Designing a minibinder against the small subunit of exodeoxyribonuclease 7

A phenylalanine stands out from the middle helix of this target, offering a flat aromatic face among leucines, valines and isoleucines. The target is the small subunit of exodeoxyribonuclease 7 from Bacillota, and the binder is an 81-residue minibinder that meets it with two helices. All structures and changes in binding described here are computed, and none is confirmed by measurement.

Target sequence: MENITFEQAMNRLEEIVSALENNQISLEKSVELFQEGIQLTKLCNDKLEGIENKVAKILVDGKLEDLNLEE

Starting binder: SSRERLAIASIALMALIPRLIELADRLIERAREEDDDDGDDVIEELEKMKEGYEDMLEEVYGRVDDVFEAIIEEIKEEARQ

Each variant is compared with the parent sequence, meaning the best design up to that point. Substitutions are always in the binder.

We begin with L6M, I17F, L20I and L27K together. In the parent, Leu6 rests against target Leu48, Ile51 and Glu52, Ile17 against target Thr41, Leu20 against target Val17 and Phe34, and Leu27 against target Ser30 and Phe34. The predicted outcome is an essentially unchanged complex. Met6 keeps only Ile51, Phe17 and Ile20 retain their partners, and Lys27 adds contacts that include a hydrogen bond to the backbone of target Leu20. Gains and losses may cancel, and the parent stays.

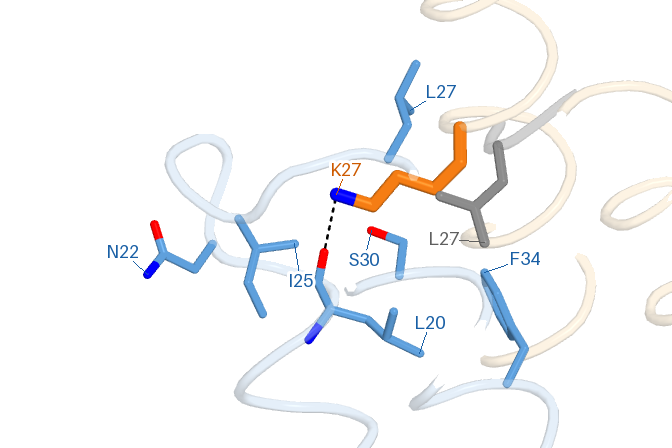
L27K near target Leu20, Ser30 and Phe34, with the old side chain gray, the new one orange and target residues blue. The close-ups each come from a single predicted structure, whose polar contacts are dashed; the description keeps to bonds found in a majority of the models.

The next variant combines R19F, L23W, R30S and E34G. Binder Arg19 touches target Val17 and forms a salt bridge with Glu21, while binder Leu23 lies against target Val17, Leu20 and Glu21. Binder Arg30 hydrogen-bonds to the backbone of target Ile25, and binder Glu34 grazes target Leu27. I'd call this set a predicted loser for binding. No reliable model of the complex emerges. Crowding by the rings and lost polar bonds are both plausible, but no single substitution can be blamed.

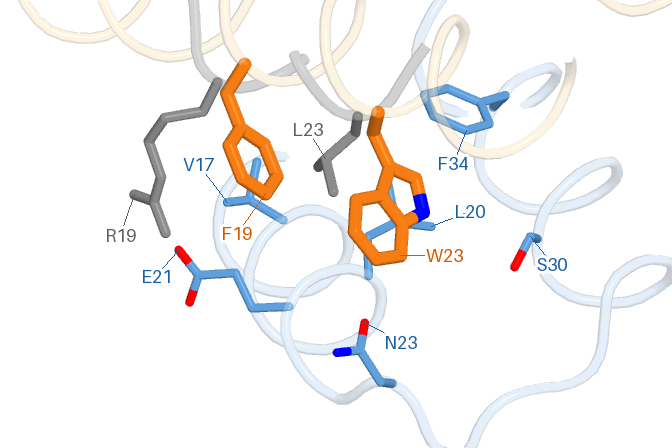
L23W and R19F, with target Val17, Leu20, Glu21 and Phe34.

Now take L16F, R19W, L20W and M49F. Binder Leu16 meets target Met10 and Glu14, Arg19 and Leu20 share target Val17, and Leu20 and Met49 both touch target Phe34, with Met49 also reaching Gln35 and Ile38. Put simply, this binder is expected to stick less tightly. Its placement on the target is uncertain, perhaps because so much aromatic bulk cannot fit between closely packed helices.

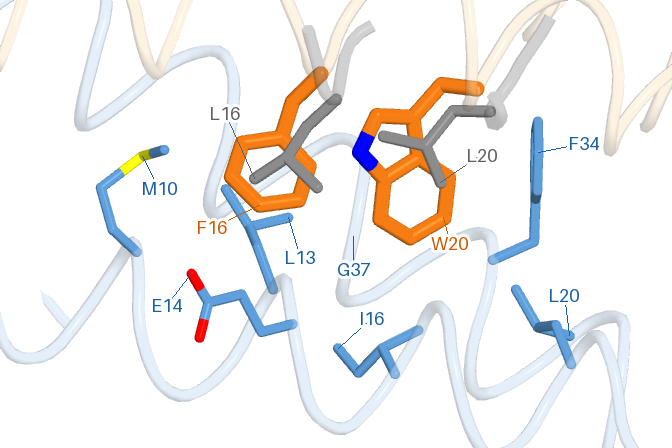
L20W and L16F, with target Met10, Leu13, Glu14 and Phe34.

L13M changes a leucine that sits against target Cys44 and Asn45. Introducing it keeps the predicted affinity about the same. Methionine holds Cys44, leaves Asn45 and reaches target Phe6, Met10 and Leu48. This mostly nonpolar pocket seems to accept either side chain, and the parent keeps leucine.

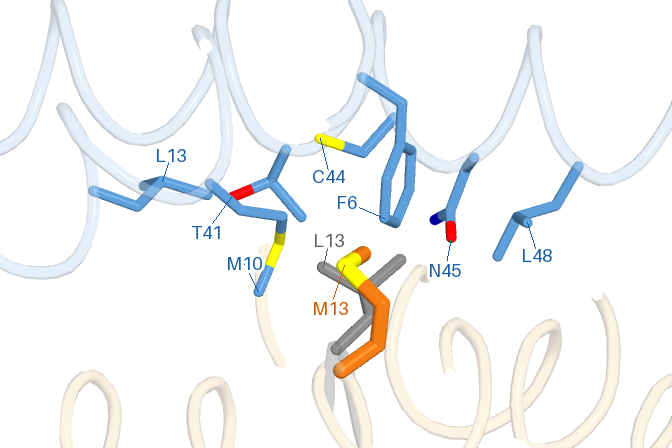
L13M, with target Phe6, Met10, Cys44, Asn45 and Leu48.

R3K alters an arginine near the start of the binder's first helix, where it leans on target Leu59. The modelled complex is likely no different in strength from the parent's. Lysine touches target Val55 as well as Leu59. Both side chains offer a hydrocarbon stem and a positive tip, which probably makes them interchangeable here.

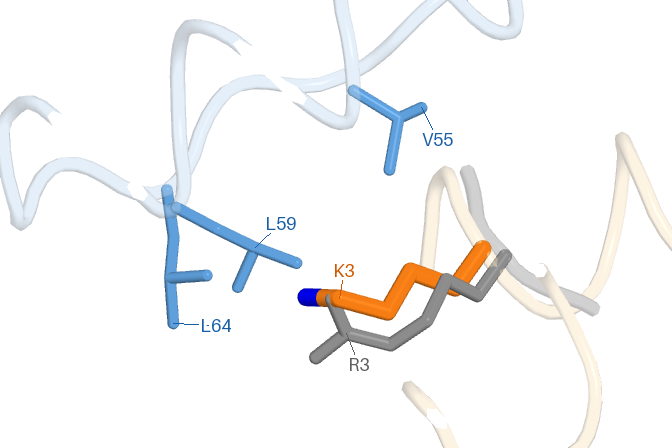
R3K, with target Val55 and Leu59.

R19Y replaces the arginine that contacts target Val17 and pairs with Glu21. The computed outcome leaves the stability of the complex about where it was. Tyrosine lies against both residues and hydrogen-bonds to Glu21, apparently making up for the salt bridge. So neither losing this charge nor placing a ring here need be costly. Arginine stays.

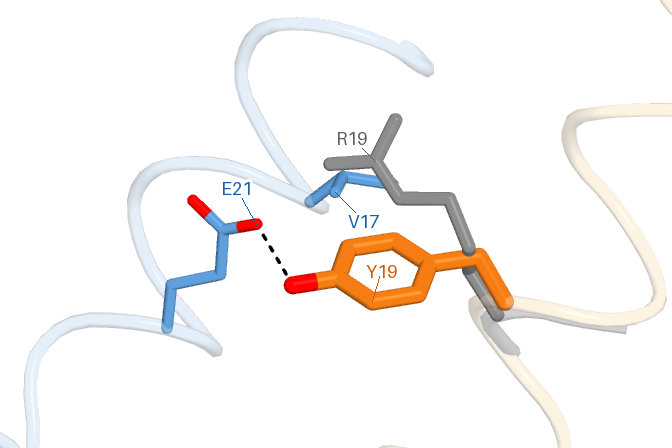
R19Y, with target Val17 and Glu21.

Consider A12S, L27E, R30K and L46A together. Binder Ala12 and Leu46 only brush target Met10 and Phe34, respectively. Binder Leu27 contacts target Ser30 and Phe34, and Arg30 bonds to the backbone of target Ile25. I'd call the combination neutral for predicted binding. However, the binder sits differently: Glu27 meets target Leu27, Ser12 grazes target Val17 and Glu21, and Lys30 and Ala46 have no lasting partners. That shift makes it hard to judge the original contacts, and the parent stays.

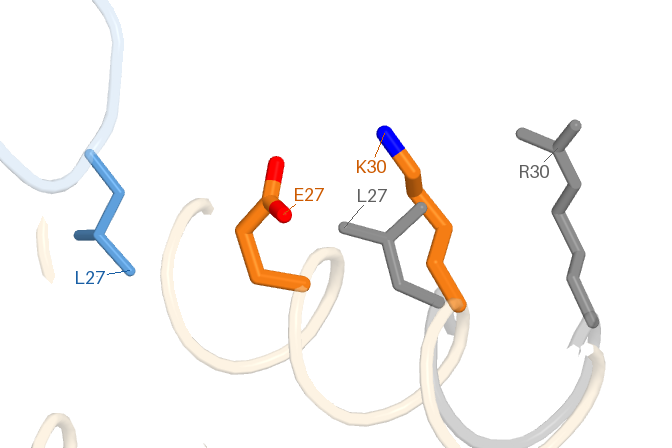
L27E and R30K near target Leu27, with the old binder superimposed on the new pose.

A12M lengthens the alanine that just reaches target Met10. Put simply, the binder is predicted to stick much as before. Methionine makes fuller contact with Met10, but probably at the rim of the interface, where burying a flexible chain earns little. It is not kept.

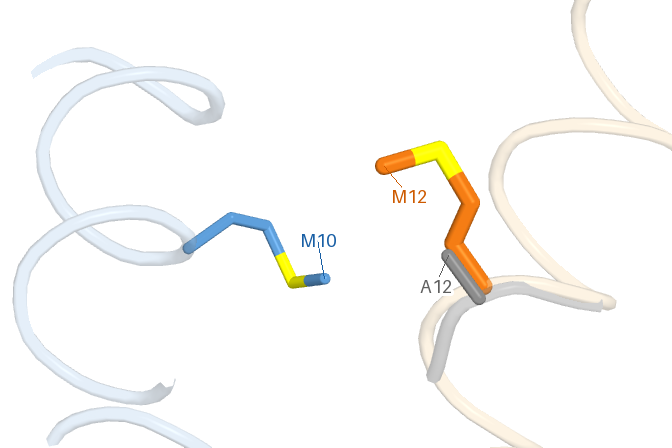
A12M, with target Met10.

L20P acts in the first helix, where binder Leu20 fits against target Val17 and Phe34. Introducing it lowers the predicted affinity, and the binder has no dependable position on the target. Proline lacks the backbone NH that a helix needs and has a shorter reach than leucine, so it probably harms both the helix and the packing.

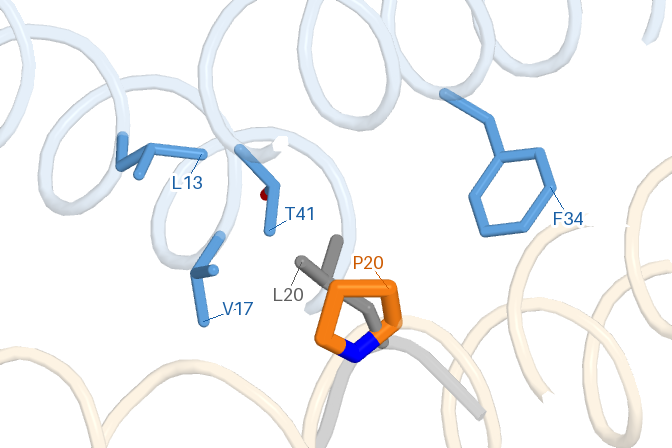
L20P, with target Leu13, Val17, Phe34 and Thr41.

A9S adds a hydroxyl to the alanine facing target Phe6. The modelled complex is likely about as tight as the parent's. Serine keeps the Phe6 contact, suggesting that a small side chain fits here even when somewhat polar. Alanine remains.

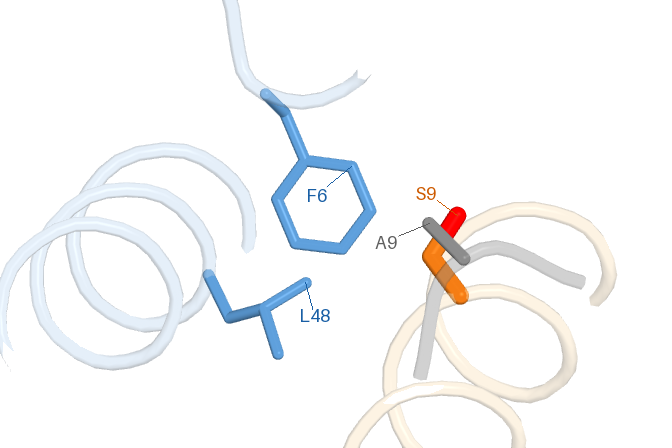
A9S, with target Phe6 and Leu48.

S10W replaces a serine that scarcely reaches target Leu48. The predicted outcome is a more stable complex. Tryptophan spreads across target Asn45, Leu48 and Glu49. Nearby, binder Ala9 gains Leu48 while Leu6 and Arg63 lose it, and Arg63 trades its hydrogen bond to Asn45 for a salt bridge with Glu49. The broad ring probably helps by covering surface that serine left open. This variant becomes the parent sequence.

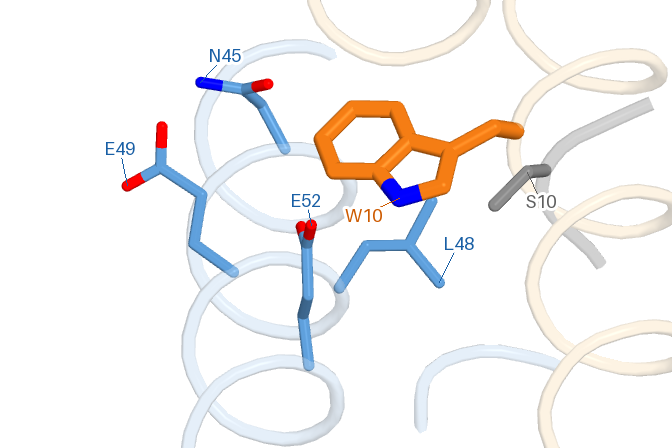
S10W, with target Asn45, Leu48, Glu49 and Glu52.

M49I lies in the binder's second helix, where methionine touches target Phe34, Gln35 and Ile38. I'd call it a winner for predicted binding, by a large margin. Isoleucine keeps Phe34 and Gln35 but loses Ile38, while binder Leu23 gains Phe34 and Arg19 loses target Val17. These contacts do not explain so large a gain, though a compact, less flexible side chain may seat better against the ring. M49I joins S10W in the parent.

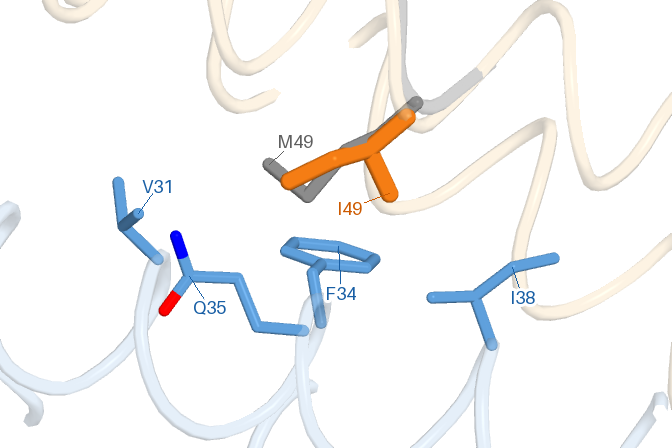
M49I, with target Val31, Phe34, Gln35 and Ile38.

V42L enlarges a valine that contacts target Leu27. Put simply, the binder is expected to hold on about as well as before. Leucine also reaches target Glu28 and Val31, and binder Ile49 picks up target Ile38. However, binder Glu45 loses its hydrogen bond to target Gln35 and Leu46 leaves target Val31, which may offset the gains. The parent is unchanged.

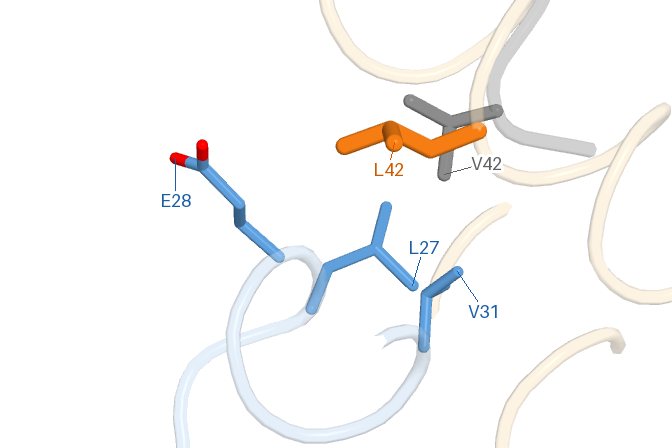
V42L, with target Leu27, Glu28 and Val31.

Next, V42L is combined with L23A, D25E and G52Q. In the parent, Leu23 touches target Leu20, Glu21 and Phe34, Asp25 has no regular partner, Val42 meets target Leu27, and Gly52 lies just within reach of target Ile38. Introducing the set raises the predicted affinity. Ala23 keeps Leu20 and Phe34, Glu25 stays clear, Leu42 extends as before, and Gln52 settles against Ile38. Binder Ile49 also regains Ile38, and Ser2 bonds to the backbone of target Leu67. Trimming one side chain while filling a gap elsewhere may improve the fit, and glutamine suits a helix better than glycine. V42L alone was neutral, and none of the others is isolated, so credit goes to the group. All four enter the parent.

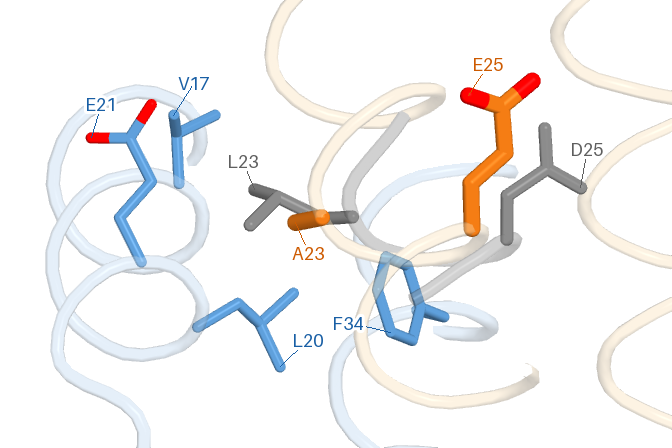
L23A and D25E, with target Val17, Leu20, Glu21 and Phe34.

V60L changes a valine in only glancing contact with target Asn45. The modelled complex is likely looser than the parent's. Leucine makes no better contact with Asn45, and binder Ile49 loses target Ile38. The extra length may disturb the seating of the second helix, though the contacts say little about why. Valine stays.

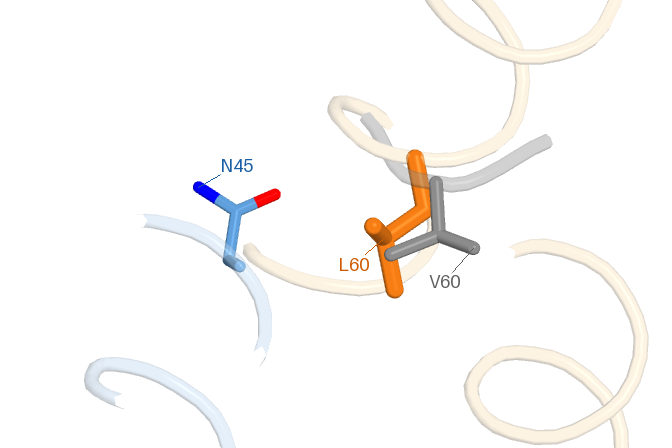
V60L, with target Asn45.

L6V shortens a leucine that now lies against target Ile51, Glu52 and Leu67. The predicted outcome is a complex of about equal stability. Valine keeps only Glu52, while binder Trp10 gains a hydrogen bond to that same glutamate, possibly compensating. The parent keeps leucine.

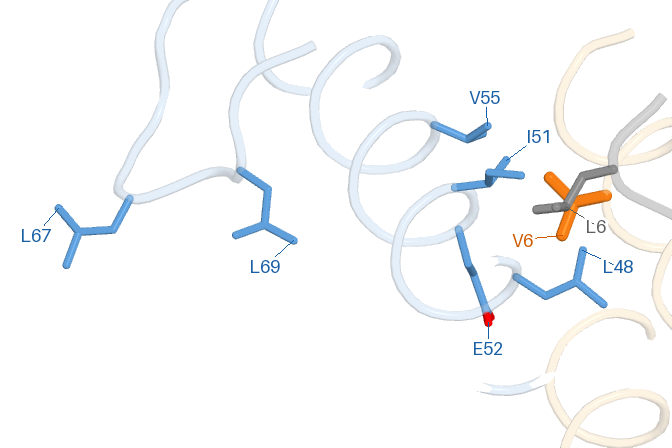
L6V, with target Ile51, Glu52 and Leu67.

The best design overall carries S10W, L23A, D25E, V42L, M49I and G52Q. It is predicted to bind far better than the starting binder, and its interface is modelled with confidence.

Final binder: SSRERLAIAWIALMALIPRLIEAAERLIERAREEDDDDGDDLIEELEKIKEQYEDMLEEVYGRVDDVFEAIIEEIKEEARQ

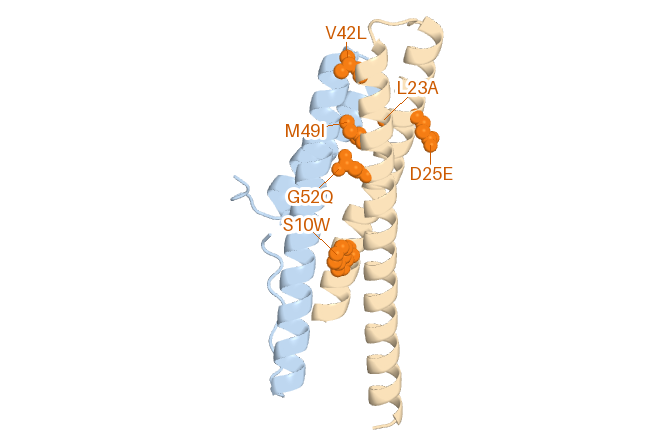
The final complex, with the target pale blue, the binder pale orange and side chains that differ from the start as orange spheres.

For this target, the predictions favor a close nonpolar fit around its Phe34, supplied by binder Leu20, Ala23, Ala24, Leu46, Ile49 and Tyr53. Isoleucine in place of methionine at binder position 49 gives the largest predicted gain. Binder Gln52, Tyr53 and Met56 help cover target Ile38, while binder Leu13 and Leu16 fill the nonpolar stretch around target Met10. The clearest place for a large ring is binder position 10, over target Asn45, Leu48 and Glu49.

At the edges, the modelled interface pairs target Glu21 with an arginine or tyrosine at binder position 19, and target Glu49 and Glu52 with binder Arg63. Binder positions 3, 6, 9, 12 and 13 tolerate the modest changes tried, without benefit. The predictions argue against proline at binder position 20, leucine at position 60, and adding several aromatic residues at once along the face that meets target Val17 and Phe34.